# Shaping a minibinder against ThiS

The starting design was a helical minibinder of 92 residues, with its first two helices set against strands and loops of ThiS, a thiamine biosynthesis protein from Gammaproteobacteria. All structures were modelled, and binding effects were predicted from them rather than measured.

Target sequence: MKVLLNGSSYSLKDNCSLDSLIKNLELDGKYAVEINQNIIPRSQYRTKKISNGDKIEIVQAIGGG

Starting binder: SPSPAERLRQARRMAESLLEQFEELLAEDTPEAKETIPIIFVKLGRELIRKLPGFPELQELIRSILRRVGGMSVEELIEELRGVIEAMAAAQ

Predicted starting complex, target first:
């Protein structure tokens, strides 16, 4: 399936959960996630399934702000 | 392309949606909520500024808040967002 990840087209396997995507990105530090303008809490990462055409925003904190 | 008034209505709806989500996160009373709200607030503030070129006073209000975000509690950030939404309503 295809999604928009931070404004760019990104290909994922079908049935991909949000936690699997986050693991693959190997992010450092603190971050937050929105899907289709909805904040996804970390407690939901493992159960949140990504859909074709989702707009995913991963926002990283810069030095605590 | 959307008029300034349409952009203001869109920006207001976006801000109102995130205010509700911040309130739900704060009600969970978790350390995660305290980390997440400031991160998303900064992204929201930058998006609102970008959407509102016809409203320089609103842009400057938001920029003023963003300069201070590192010294604010999440409760203070939520109250500032309410103030921004009220200013948007007054500009319509």
């Amino acid at each position: 399936m295809k999604v928009l990840l931070n404004g760019s087209s990104y290909s994922l396997k079908d049935n991909c959960s949000l936690d699997s995507l986050i693991k693959n990105l190997e992010l450092d530090g603190k971050y937050a996630v929105e899907i289709n303008q909805n904040i996804i809490p970390r407690s939901q990462y493992r159960t949140k399934k990504i859909s074709n055409g989702d707009k995913i925003e991963i926002v990283q904190a810069i030095g605590g702000g | 392309s959307p008029s300034p008034a349409e952009r203001l209505r869109q920006a207001r709806r976006m801000a109102e949606s995130l205010l509700e989500q911040f309130e739900e996160l704060l009600a969970e009373d978790t350390p995660e909520a305290k980390e997440t709200i400031p991160i998303i607030f900064v992204k929201l503030g930058r998006e609102l500024i970008r959407k509102l070129p016809g409203f320089p006073e609103l842009q400057e209000l938001i920029r003023s808040i963003l300069r201070r975000v590192g010294g604010m509690s999440v409760e203070e950030l939520i109250e500032e967002l309410r103030g921004v939404i009220e200013a948007m309503a007054a500009a319509q």

On binder helix 1, Leu18, Gln21, Phe22 and Leu25 gathered around the target's loop residue Ile39. On helix 2, the binder's own Ile39 and Ile40 lay against the target's strands, with binder Glu32, Glu35 and Lys43 making polar contacts on either side. Each variant was made from, and compared with, the best design so far, called the parent.

## The target loop and neighbouring strands

The first variant changed binder phenylalanine 22 to isoleucine, removing a ring that rested on target Ile39. Introducing it greatly lowered predicted affinity. No reliable bound arrangement emerged, but the aromatic ring may supply a fit that a smaller side chain cannot.

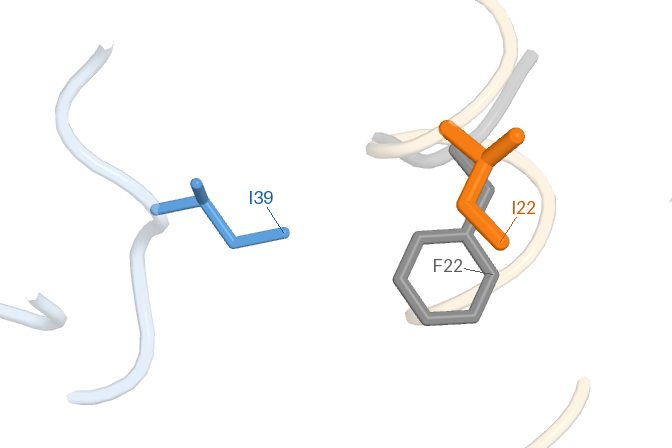
Phenylalanine 22 to isoleucine beside target Ile39, with the old side chain gray, the new one orange and the target blue. The close-ups each come from a single predicted structure, whose polar contacts are dashed; only those that persist from model to model count as bonds in the text.

Next, glutamine 21 to methionine was paired with glutamate 32 to leucine. The glutamine had hydrogen-bonded to the backbone of target Gln37 and Ile39, and the glutamate to that of target Arg42. With both substitutions, predicted affinity fell sharply. The binder could not be placed with confidence, perhaps because neither replacement can make those bonds.

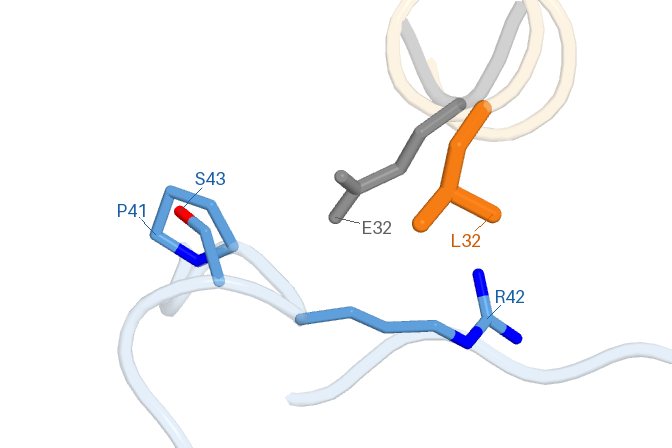
Glutamate 32 to leucine, overlaid on the parent's pose, with target Pro41, Arg42 and Ser43.

Changing isoleucine 40 to phenylalanine enlarged a binder residue seated on target Ala32, Glu34, Ile39 and Val59. Against the parent, this variant was predicted to be far weaker. The ring kept those partners and reached target Val33, but binder Ile39 lost contact with target Lys30, suggesting that the bulk disturbed neighbouring packing.

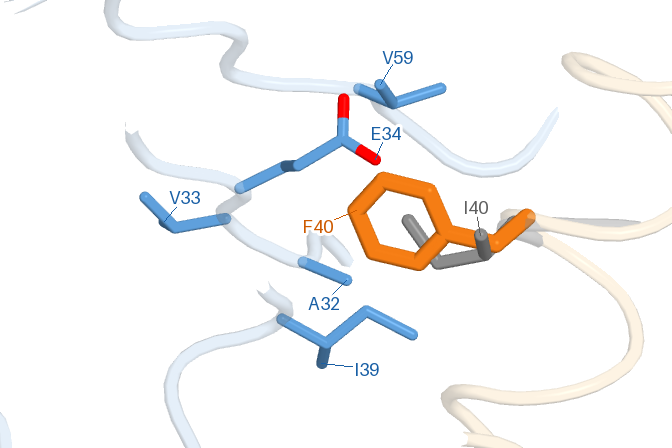
Isoleucine 40 to phenylalanine among target Ala32, Val33, Glu34, Ile39 and Val59.

Phenylalanine 22 to leucine again replaced the binder's ring against target Ile39. Introduced into the parent, it produced a large loss in computed binding. Leucine only grazed that residue, so being hydrophobic was apparently not enough here.

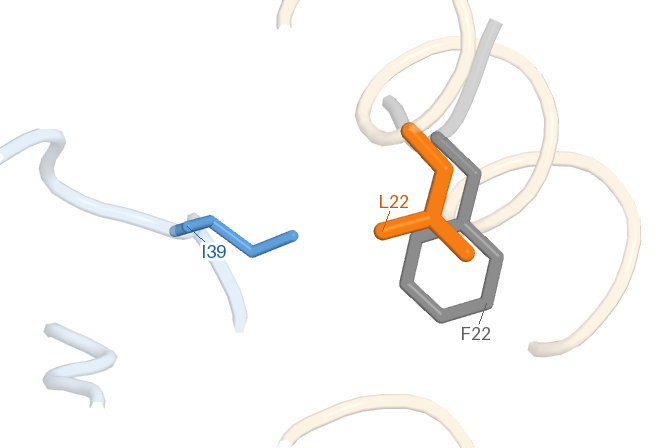
Phenylalanine 22 to leucine beside target Ile39.

Glutamine 21 to histidine replaced the binder amide that bonded to the backbone of target Gln37 and Ile39. The parent was predicted to remain much the better binder. The variant had no dependable pose; histidine is polar, but its ring may lack glutamine's reach and bonding geometry.

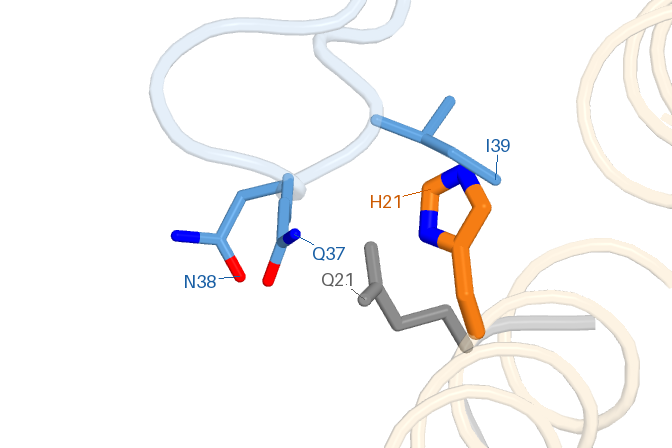
Glutamine 21 to histidine, overlaid on the parent's pose, with target Gln37, Asn38 and Ile39.

Leucine 18 to lysine put a charge where the binder had simply leaned on target Ile39. Carrying it, the binder was predicted to be stronger than the parent. Lysine kept that packing and added a salt bridge to target Glu34 and a hydrogen bond to the backbone of target Gln37. Its hydrocarbon stem probably stood in for leucine while its charged tip reached new partners. This variant became the parent.

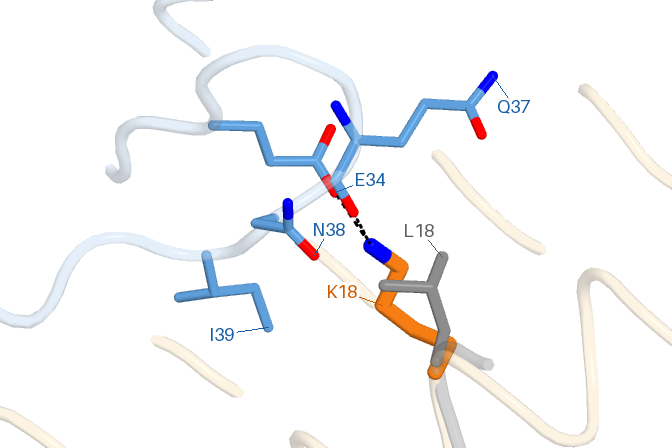
Leucine 18 to lysine with target Glu34, Gln37, Asn38 and Ile39.

## A binder loop and the polar contacts

Proline 53 to serine altered a binder loop residue with no lasting target contact. Introducing it left predicted affinity about the same, and it was not kept. Serine likewise stayed clear of the target, which probably explains the indifference.

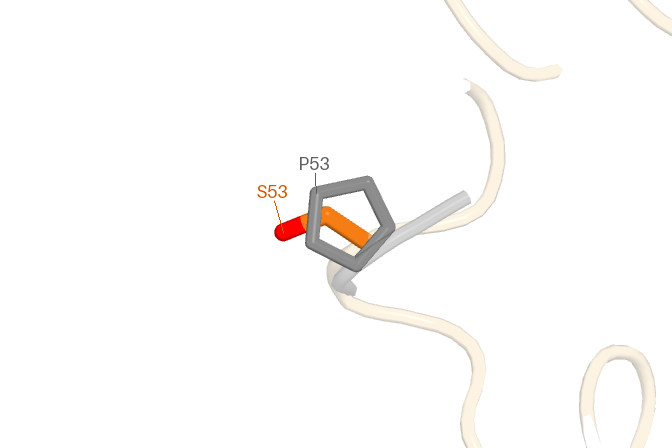
Proline 53 to serine, with no target residue close enough to draw.

Glutamine 21 to isoleucine came with glutamate 32 to aspartate. In this parent, the glutamine bonded to the target loop's backbone and the glutamate lay against target Arg42. With the pair, predicted affinity dropped steeply. No trustworthy pose resulted. Losing the amide is a plausible cause, although the shorter acid may also have mattered.

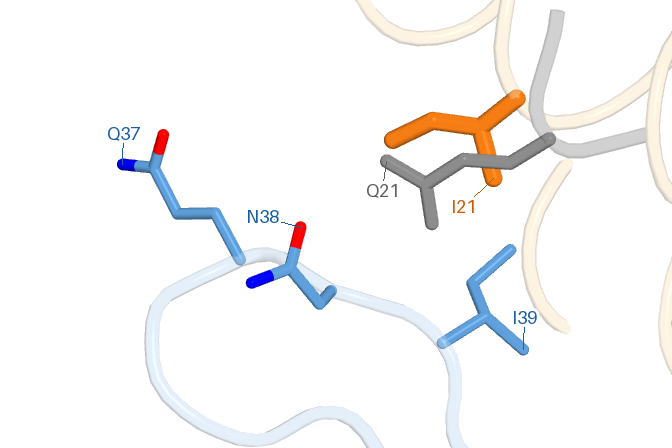
Glutamine 21 to isoleucine with target Gln37, Asn38 and Ile39.

Another variant combined glutamine 21 to methionine with arginine 46 to lysine, replacing the same amide and a binder arginine that brushed target Ile62. Relative to the parent, it was computed to be weaker. Methionine rested on target Asn38 and Ile39 without hydrogen bonds, and the lysine found no stable partner. Packing seemed a poor exchange for backbone bonds, though neither substitution was isolated.

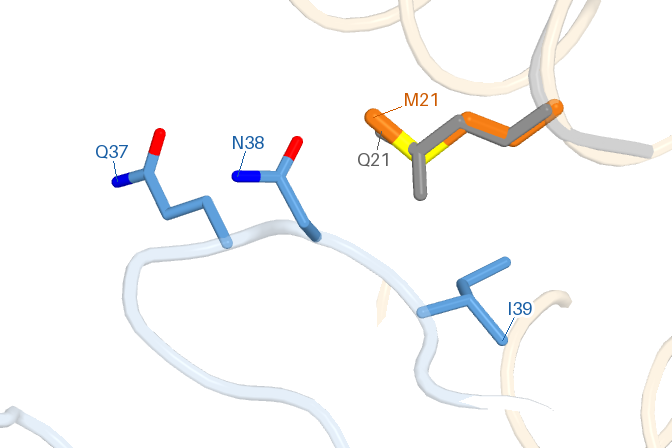
Glutamine 21 to methionine with target Gln37, Asn38 and Ile39.

## Around target Glu34 and the hydrophobic patch

Lysine 18 to isoleucine replaced the binder side chain that linked target Glu34, Gln37 and Ile39. Placed in the parent, it produced a loss in predicted binding. Isoleucine only skimmed target Glu34 and Gln37, supporting the idea that this position benefits from length and a positive tip.

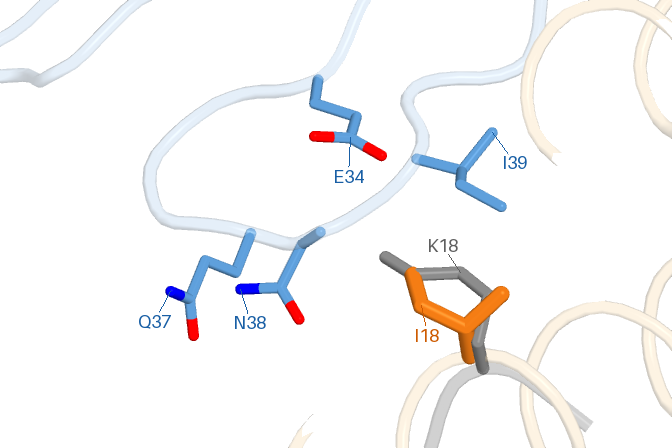
Lysine 18 to isoleucine with target Glu34, Gln37, Asn38 and Ile39.

Phenylalanine 22 to leucine was then joined by lysine 43 to alanine. The ring had touched target Ile39, while the lysine formed a salt bridge with target Glu34 and lay along Glu57 and Val59. The parent was expected to stay the better binder. Leucine did pack against target Ile39 this time, but alanine retained only target Val59, which binder Ile40 no longer touched. The missing ring and salt bridge could both have contributed.

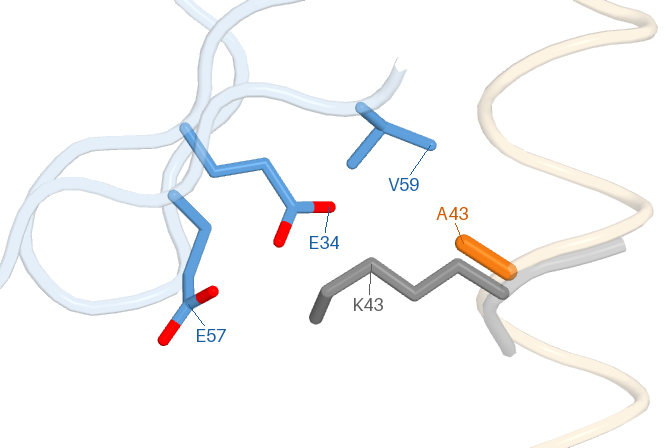
Lysine 43 to alanine with target Glu34, Glu57 and Val59.

Lysine 18 to glutamine and lysine 43 to leucine together replaced the binder's charged partners for target Glu34. Carrying both, the binder was predicted to be much weaker than the parent. Its position on the target was uncertain, possibly because that acid had lost its countercharges.

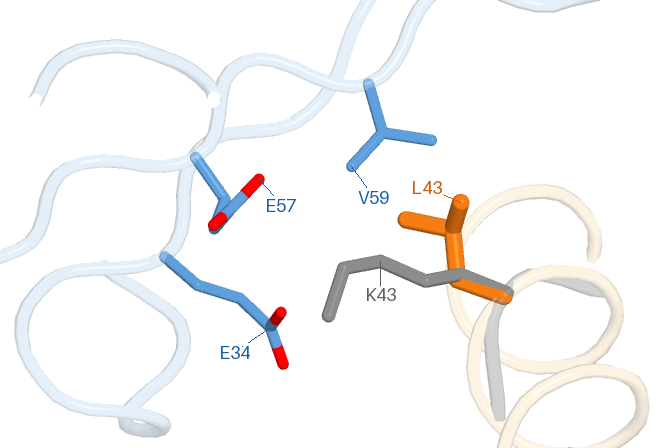
Lysine 43 to leucine, overlaid on the parent's pose, with target Glu34, Glu57 and Val59.

Phenylalanine 22 to glycine accompanied isoleucine 39 to valine. The binder's ring had covered target Ile39, and its isoleucine had nestled among target Lys30, Tyr31, Ala32, Val59 and Ala61. Introducing the pair cut predicted affinity severely, and modelling gave no convincing complex. Both substitutions remove hydrophobic surface, and glycine may also have loosened helix 1.

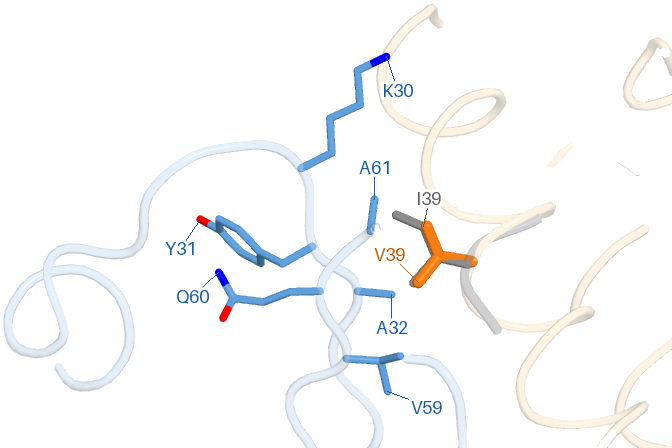
Binder isoleucine 39 to valine with target Lys30, Tyr31, Ala32, Val59, Gln60 and Ala61.

## The interface rim and the helix behind it

Isoleucine 65 to valine trimmed a residue in binder helix 3 that had no regular target contact. With it, predicted affinity stayed roughly where it was, and the parent was retained. Valine also lay off the interface. Binder Glu32 gained contact with target Pro41 and a bond to the backbone of target Arg42, without evident benefit.

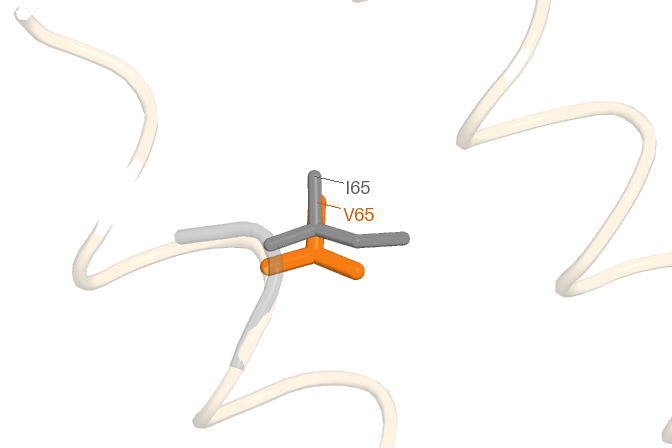
Isoleucine 65 to valine, with no target residue within drawing range.

Lysine 43 to arginine preserved the binder's positive charge beside target Glu34, Glu57 and Val59. Compared with the parent, the variant was predicted to be weaker. Arginine kept those contacts and added a salt bridge to target Glu57, so the contacts do not explain the loss.

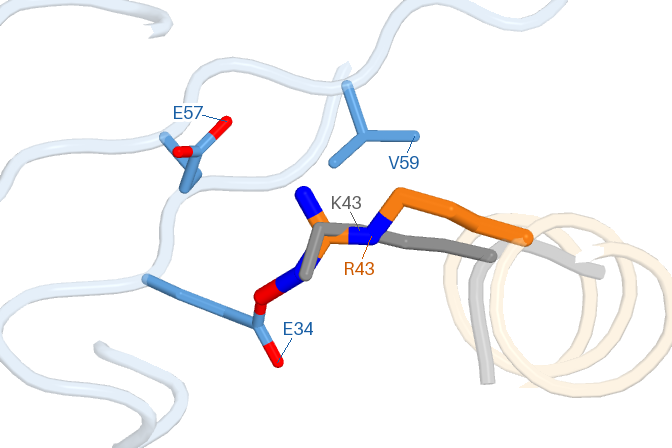
Lysine 43 to arginine with target Glu34, Glu57 and Val59.

Proline 38 to arginine, in binder helix 2, was combined with leucine 61 to isoleucine, in helix 3. Neither original residue consistently touched the target. Introduced together, they produced a gain in predicted binding, and both passed into the new parent. Neither replacement made a lasting contact, while binder Leu25 lost target Ile39 and binder Lys43 lost target Glu57. The contacts leave the gain unexplained. Removing proline might have steadied the helix, but neither substitution can be credited alone.

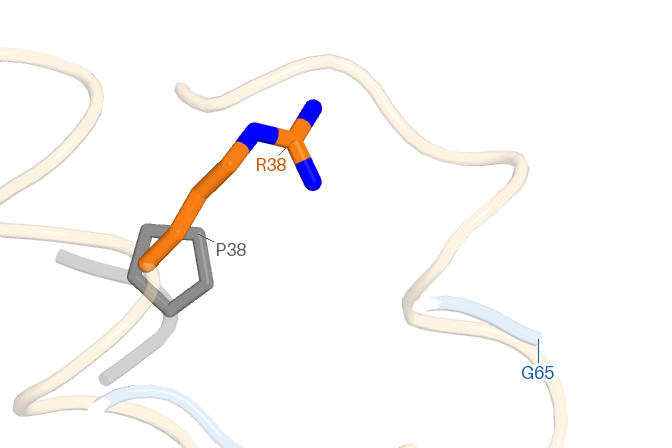
Proline 38 to arginine with target Gly65.

Lysine 18 to methionine and glutamate 35 to aspartate changed binder residues that formed salt bridges with target Glu34 and Lys30, respectively. The parent was predicted to be the better binder by far. The pose shifted, neither replacement held a target contact, and binder Glu32 left target Arg42. Those bridges may have helped keep the helices in register.

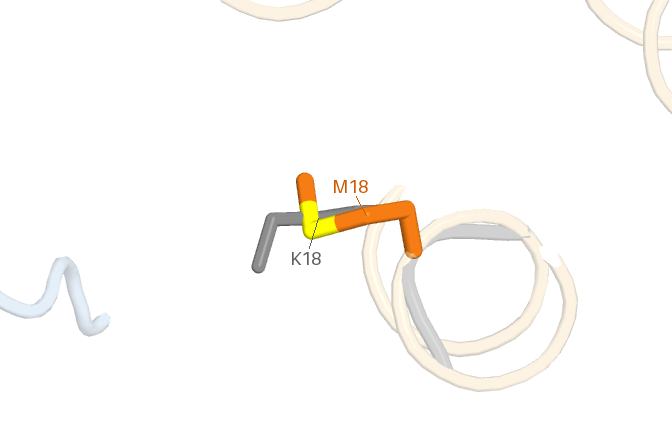
Lysine 18 to methionine, with the parent overlaid on the variant's pose and no target residue near enough to draw.

Methionine 72 to leucine affected a binder loop residue without a stable target partner. Carrying it, the binder was predicted to be little different from the parent, which was kept. Leucine did not engage the target either, consistent with a tolerant position.

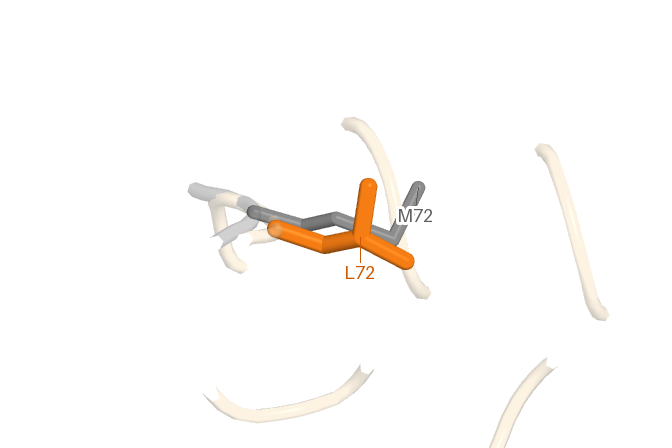
Methionine 72 to leucine, with no target residue close enough to show.

Serine 17 to alanine, in binder helix 1, came with valine 69 to glutamate, in helix 3. Neither original residue had a persistent target contact. Introducing them left computed affinity about level, and they were not carried forward. Both replacements stayed off the interface, and a salt bridge gained between binder Glu35 and target Arg42 brought no apparent advantage.

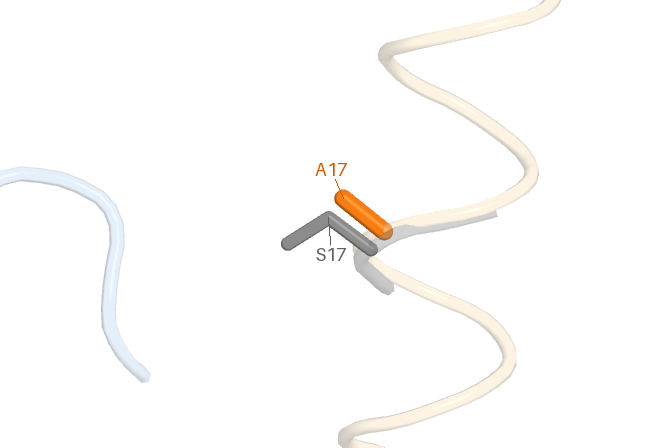
Serine 17 to alanine, with no target residue within drawing range.

## The whole interface

The best design carried leucine 18 to lysine, proline 38 to arginine and leucine 61 to isoleucine. It was predicted to bind far better than the starting design, with a confidently modelled interface in which binder Glu28 also hydrogen-bonded to target Ser43 and binder Arg46 rested on target Ile62.

Final binder: SPSPAERLRQARRMAESKLEQFEELLAEDTPEAKETIRIIFVKLGRELIRKLPGFPELQEIIRSILRRVGGMSVEELIEELRGVIEAMAAAQ

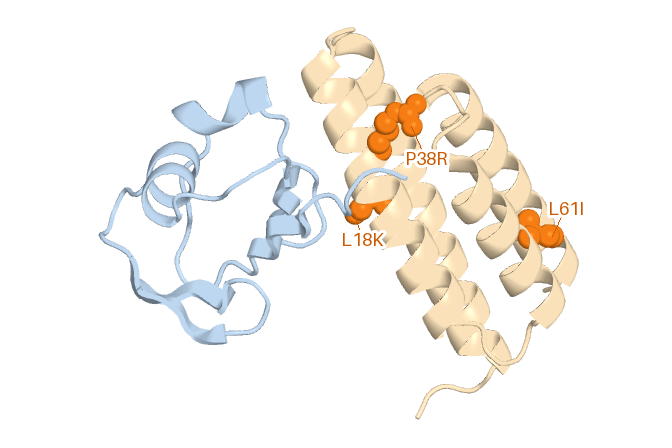
The final complex, with the target pale blue, the binder pale orange and side chains that differ from the start as orange spheres.

Around target Ile39, the predictions favored phenylalanine at binder position 22 for packing and glutamine at 21 for bonding to the loop's backbone. Against the strands, they favored keeping isoleucine at binder positions 39 and 40, although 39 was never changed alone. Target Glu34 was best served by lysines at binder positions 18 and 43. Binder Glu32 and Glu35 suited target Arg42 and Lys30, on the more limited evidence of paired substitutions, and binder Arg38 and Ile61 were favored as a pair.

The predictions disfavored shrinking binder residue 22, replacing the amide at 21, putting a bulky ring at 40 or removing the positive charges facing target Glu34. Even arginine at 43 fell short of lysine, so an extra modelled contact was not sufficient reason to accept a substitution.